The target is an archaeal class IV adenylate cyclase: MLEIEAKARINRKKIKSRLVELGVKFLKREKQEDIYFNHPTRDFAKSDEALRIRRVGREFYLTYKGPKLDKLTKTREEHEVKISSFEEAKEILKKLKFREVATIRKKREYYALENFVIALDEVEGLGSFVEVEKKAGQYNPEEMTNFLKKLGIKERDFERRSYLEMLLAR

The starting design is a 77-residue minibinder: MTREELKAELRRLARRNPREAKAFAREHGISLEDLQEAVLSVFFEIDVADGEDEAIAFFERSGDEEIIAFVKRSLGL

A model of the two together, with the target as the first chain:
Amino acid sequence: MLEIEAKARINRKKIKSRLVELGVKFLKREKQEDIYFNHPTRDFAKSDEALRIRRVGREFYLTYKGPKLDKLTKTREEHEVKISSFEEAKEILKKLKFREVATIRKKREYYALENFVIALDEVEGLGSFVEVEKKAGQYNPEEMTNFLKKLGIKERDFERRSYLEMLLAR
Amino acid sequence: MTREELKAELRRLARRNPREAKAFAREHGISLEDLQEAVLSVFFEIDVADGEDEAIAFFERSGDEEIIAFVKRSLGL
Repeated sequence: MLEIEAKARINRKKIKSRLVELGVKFLKREKQEDIYFNHPTRDFAKSDEALRIRRVGREFYLTYKGPKLDKLTKTREEHEVKISSFEEAKEILKKLKFREVATIRKKREYYALENFVIALDEVEGLGSFVEVEKKAGQYNPEEMTNFLKKLGIKERDFERRSYLEMLLAR
Repeated sequence: MTREELKAELRRLARRNPREAKAFAREHGISLEDLQEAVLSVFFEIDVADGEDEAIAFFERSGDEEIIAFVKRSLGL
């Protein structure tokens, strides 16, 4: 599973031209449909949790993301399982009184360059973004920031919110 | 031929005719991964210049079902 290190708002055409100049490897393109749920008796926004089901073509996933583990790490507990039915999973959560709070649809393109995986997103209702994750090695915020600048991304375009947070704040 | 020369020739053939690139890869013992990388590189070039539909059409015109299926899988189709 890719770990998201940084996100920024982008001009899609400009960044794709830059990716060509940098000689990136195109990996794949997919459409993702994510339905996010909130717990019936607690507020995941307050607890820093997320629960979603995801459709990618004919593949479906159920994902839980927990709050950050502590102040000394930037990791979340994350559990994801492949499931055989998107509709049955949705019905199960509905019967357990979970509530749908948002649907996020995006077209995502994956690229590789150096030790980074680059995801270009067109997010319905939110616009175009890039997410960059270092594939291996230690986290280094300065290295990540410098890589984003290499892609032509300015600091004012950095985005710290998840797509869910952005959608709910609209 | 050096590895670099083989990859360059593979990429050139993939841009011309994906079926020829596949035959070249088989002849020279080039890995499936290297062939697929060349295929995706050509796809990306055409996609950026002319769009997804034209890039797909280029590979469909090759008539190579394995390459076409790979390209479509890489696009989530």

The site combines a target helix, carrying K16, S17 and V20, with strands that contribute K25 through R29, E109 and Y111. V20, F26 and Y111 form a hydrophobic patch bordered by charged side chains. The binder lays its third helix across this surface, and its fourth and fifth helices reach target R29. All the structures and binding effects here come from computation, not experiment. Each mutant is compared with the template, the best design up to that point.

## F44Q and S74A

With F44Q and S74A, predicted binding is greatly reduced, and the template stays. Binder F44 lies against target V20, V24, F26 and Y111, while S74 makes a backbone hydrogen bond to R29. The mutant cannot be placed reliably. A polar amide on the hydrophobic patch is a plausible cause, though the mutations are not tested apart here.

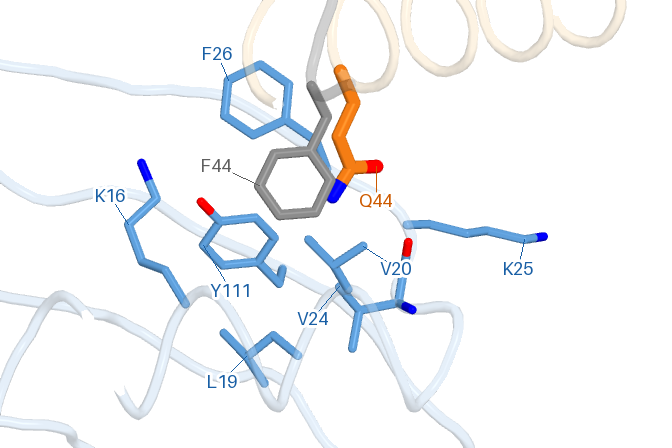
F44Q beside target V20, V24, F26 and Y111, with the old side chain gray, the new one orange and target residues blue. These views use one predicted model apiece and draw its polar contacts as dashes; the text follows the consensus of the predictions, so the two can differ.

## Q36R and F44I

Q36R with F44I improves predicted binding, and this becomes the template. Neither residue at binder position 36 makes a lasting target contact. I44 keeps target V20, F26 and Y111, trading V24 for K16, and binder V48 now reaches K16 and S17. Salt bridges from binder E37 to K25 and D47 to R29 drop out. The smaller hydrophobe may let the helices settle closer, although Q36R could also contribute.

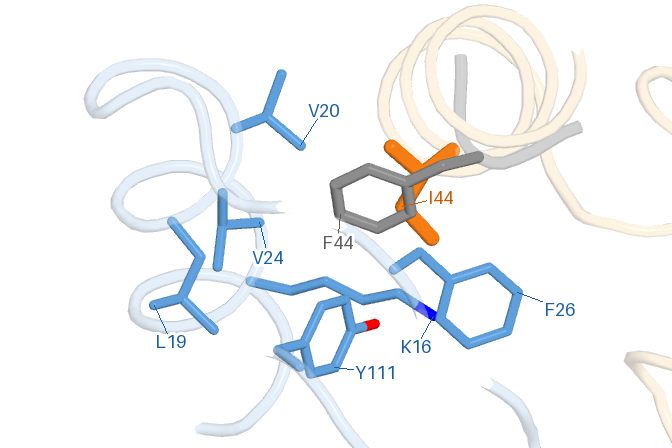
F44I among target K16, V20, F26 and Y111.

## L40P and E52H

Predicted binding is sharply reduced by L40P and E52H, so neither is kept. In the template, L40 rests on target F26 and E52 pairs with target R29. No dependable complex emerges for the mutant. Proline probably disrupts the third helix, and histidine gives up the negative charge facing R29; either could be responsible.

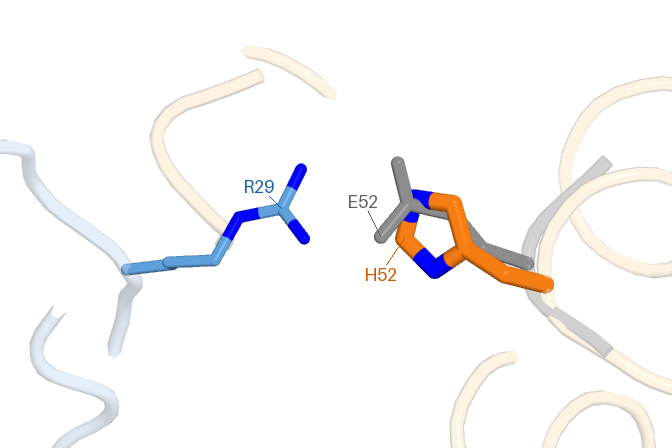
E52H near target R29, with the mutant laid onto the template's pose.

## L40M and F43L

L40M and F43L leave predicted binding essentially unchanged, and the template is retained. M40 covers target F26 as leucine does, but L43 loses the phenylalanine's contact with that ring. Binder S74 also loses its bond to R29, and L75 leaves F26. The contacts do not explain why these losses cost so little.

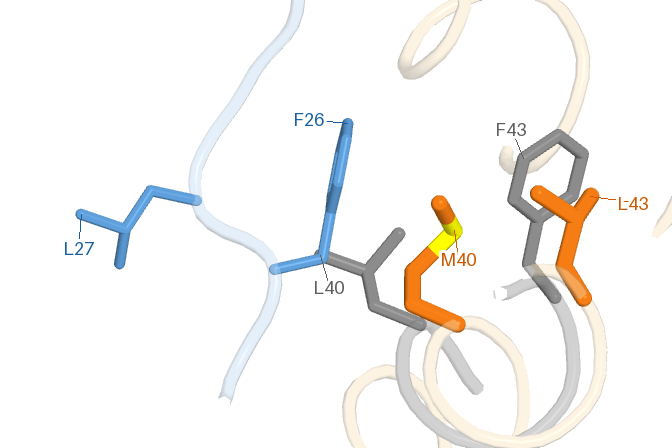
L40M and F43L beside target F26 and L27.

## L40V and F43M

For L40V with F43M, predicted binding is greatly reduced, and the mutant is discarded. Both original residues touch target F26, whereas the mutant has no reliable bound position. Hydrophobicity alone is evidently insufficient. Valine is shorter than leucine or methionine and less suited to a helix, which may matter, but F43M could share the blame.

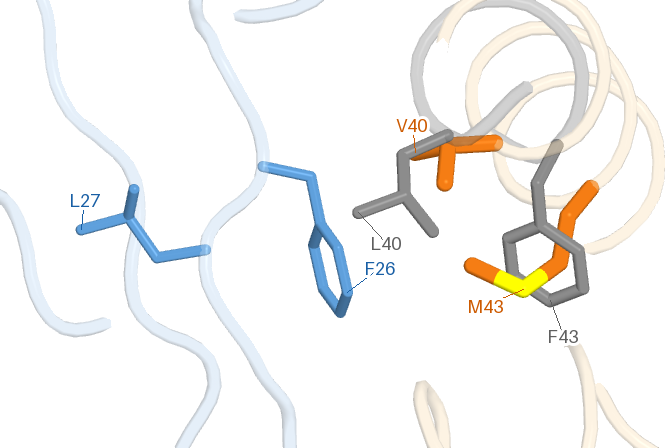
L40V and F43M next to target F26 and L27.

## I44L and V48A

Combining I44L and V48A reduces predicted binding, so the template stands. L44 holds target V20 and Y111 but loses K16 and F26. A48 touches only K16, where valine also reaches S17 and V20. Both changes thin the hydrophobic contact, suggesting that side-chain shape and reach matter here.

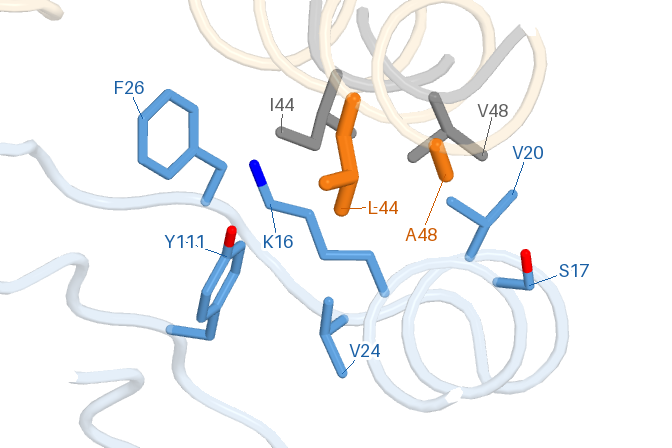
I44L and V48A facing target K16, S17, V20, F26 and Y111.

## I44E and V48A

Here I44E accompanies V48A, and predicted binding is strongly reduced; neither is carried forward. The contacts of I44 and V48 give way to an unreliable placement. The previous mutant shares V48A and suffers less, which points to the glutamate. Burying a carboxylate against target V20 and F26 would mean stripping away its water with little compensation.

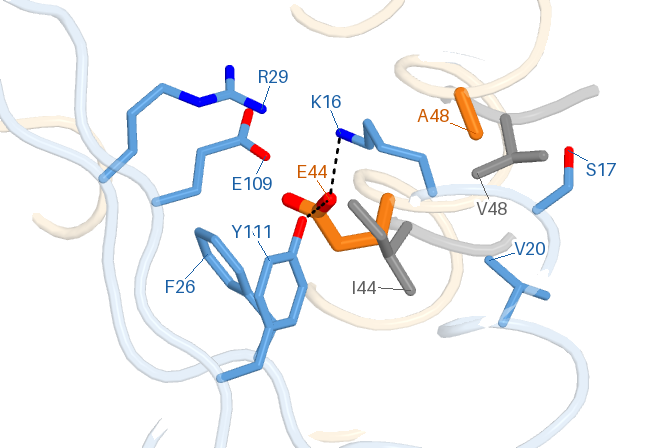
I44E and V48A near target K16, V20, F26, E109 and Y111.

## F43Y and I46L

Predicted binding improves with F43Y and I46L, giving a new template. Y43 meets target F26 just as phenylalanine does, and binder position 46 has no persistent target contact before or after. The contacts leave the gain unexplained. A hydroxyl may suit the edge of the patch, or leucine may stabilize the helix.

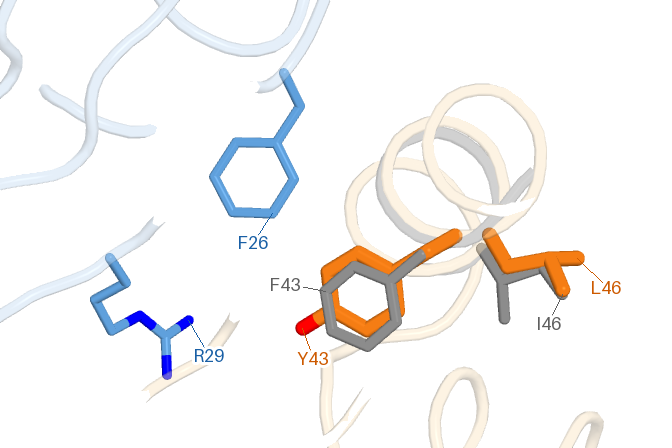
F43Y and I46L, shown with target F26 and R29.

## V48I and S74A

The mutant carrying V48I and S74A has reduced predicted binding and is set aside. A74 preserves the backbone bond to target R29, and binder R36 gains a hydrogen bond to the backbone of target L27. However, I48 loses target S17, and binder I44 loses K16 and V20. The extra bulk at 48 may prop the helices apart.

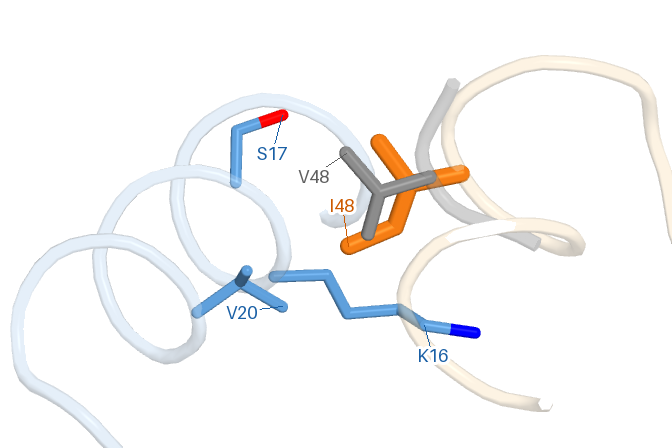
V48I against target K16, S17 and V20.

## E37M and I44K

E37M plus I44K greatly reduces predicted binding, leaving the template in place. Binder E37 lies alongside target K25 and I44 sits on the hydrophobic patch, but the mutant's position is too uncertain to assign contacts. Lysine would put a positive charge on that patch near target K16, while methionine removes an acid beside K25. Both could hurt.

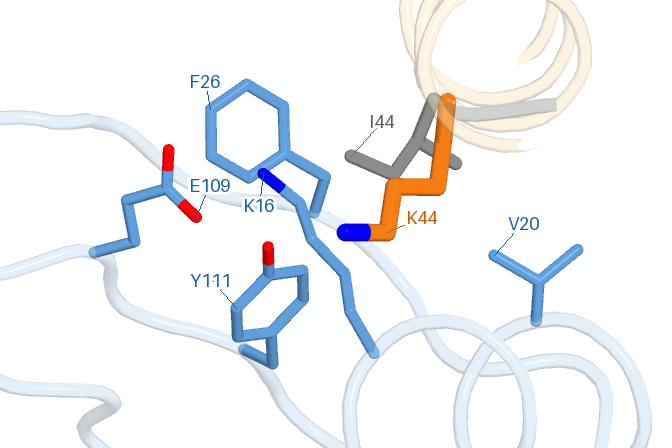
I44K near target K16, V20, F26 and Y111, with the mutant laid onto the template's pose.

## D47T

On its own, D47T reduces predicted binding, and the template keeps its aspartate. D47 forms a salt bridge with target K16, which the neutral threonine only grazes. The lost charge pair is the likeliest explanation.

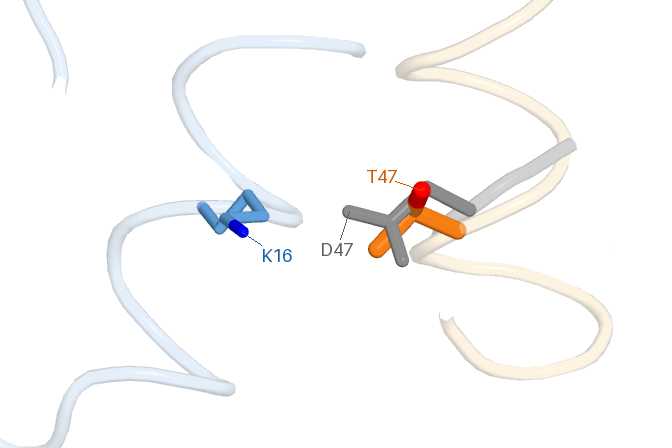
D47T opposite target K16.

## S74A

With S74A alone, predicted binding is improved, and the mutant becomes the template. The bond to target R29 survives, since it uses the main chain, and binder R36 again gains a hydrogen bond to the L27 backbone. Alanine may steady the fifth helix or fit better against the target strand. This result also implicates V48I in the earlier loss with V48I and S74A.

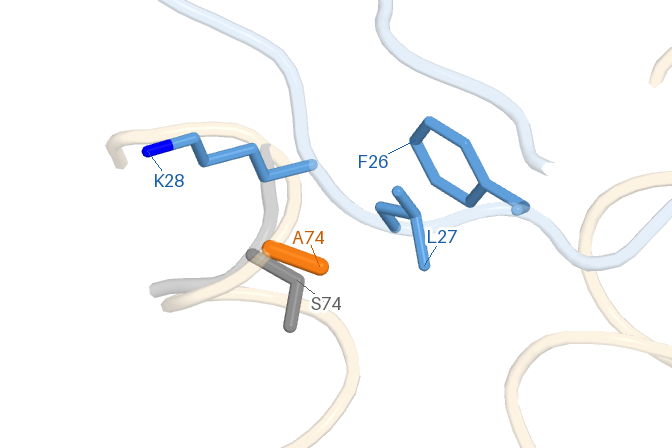
S74A beside target F26, L27 and K28.

## L40E and Y43V

Introducing L40E and Y43V leaves predicted binding much reduced, and both are dropped. L40 and Y43 each contact target F26; without them, no convincing complex is modelled. A charge at 40 and a short side chain at 43 probably make a poor cover for that ring.

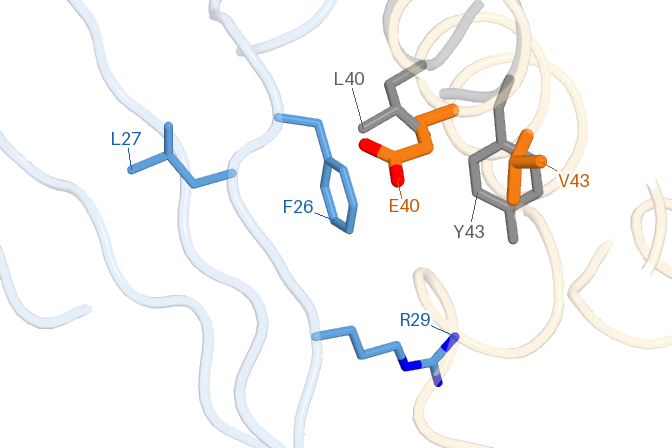
L40E and Y43V around target F26, L27 and R29.

## E37Q and A74Q

Predicted binding is heavily reduced with E37Q and A74Q, so the template stays. Binder E37 has a salt bridge to target K25 in this template, and Q37 merely brushes the lysine. Q74 keeps the R29 backbone bond and adds a hydrogen bond to the backbone of target L27, while binder R36 loses its own. Binder L75 gains contacts with R29, but D47 approaches the like-charged target E109. The new contacts apparently cannot offset the lost pairing and the repulsion.

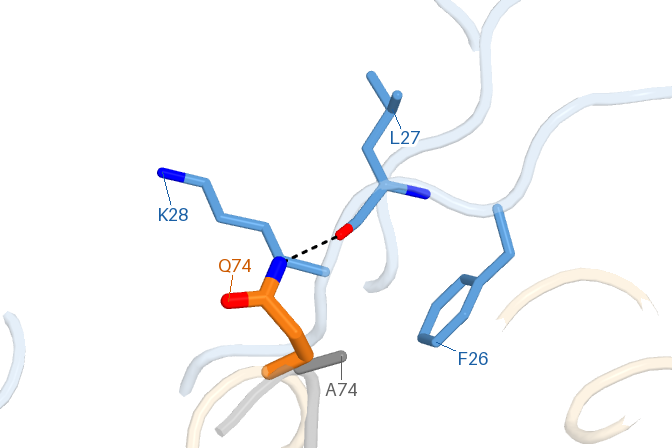
A74Q alongside target F26, L27 and K28.

## E37D and L40D

Together, E37D and L40D greatly reduce predicted binding and are not adopted. D37 retains the salt bridge to target K25, and D40 still touches F26, though binder R36 loses its bond to L27. The contacts change too little to explain so large a fall. Likely costs are a carboxylate pressed against an aromatic ring and two helix-weakening aspartates.

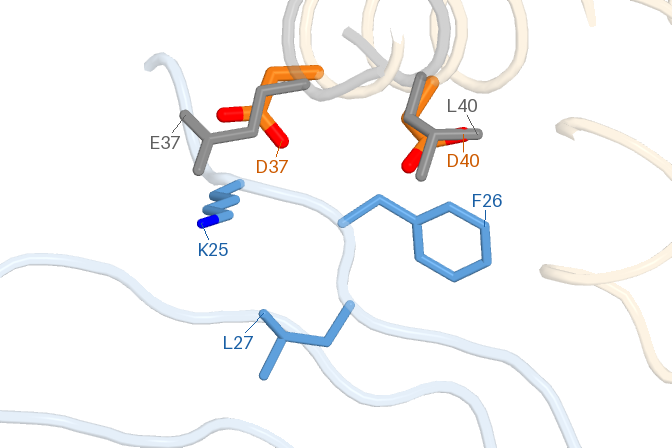
E37D and L40D facing target K25, F26 and L27.

## I44A

The single mutation I44A greatly reduces predicted binding, and isoleucine stays. I44 nestles against target V20, F26 and Y111, whereas alanine only skims V20 and F26. Binder D47 also moves close to target E109. Alanine is nonpolar and suits helices, so the loss most likely reflects missing bulk over the patch.

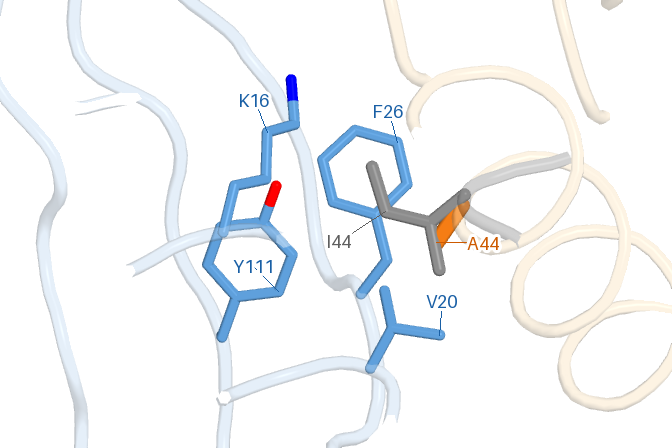
I44A with target K16, V20, F26 and Y111.

## What this target wants

The best design carries Q36R, F43Y, F44I, I46L and S74A: MTREELKAELRRLARRNPREAKAFAREHGISLEDLREAVLSVYIELDVADGEDEAIAFFERSGDEEIIAFVKRALGL

Its predicted binding is greatly improved over the start, and its interface is modelled with confidence.

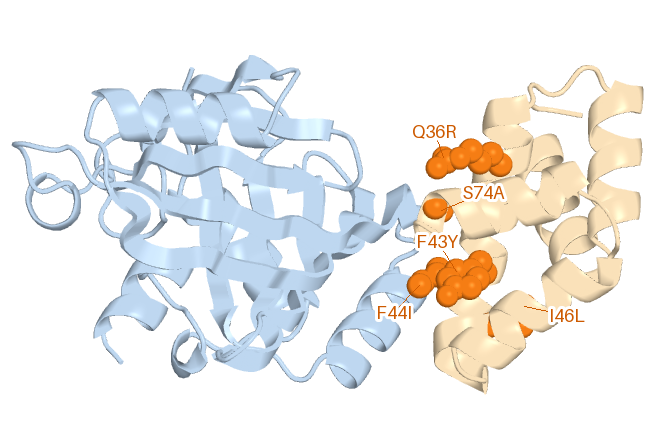
The final complex, with the target pale blue, the binder pale orange and side chains that differ from the start as orange spheres.

The predictions favor a closely fitted hydrophobic face on the binder's third helix. Position 44 needs enough nonpolar bulk to span target V20, F26 and Y111, with isoleucine in the best design. Valine suits 48 against the target helix, where isoleucine appears too large. Target F26 is covered by leucine at 40, tyrosine at 43 and L75, and methionine at 40 seems tolerable.

Around this core, the predictions favor acids facing the target's basic residues: D47 with K16 and, less directly supported, E37 with K25 and E52 with R29. Alanine suits 74, whose backbone bonds to target R29, and binder R36 reaches the backbone of L27.

Avoid alanine at 44 and the loss of the charge at 47, both shown by single mutations. Paired mutations also argue against polar or charged residues at 44, and against acids, valine or proline at 40.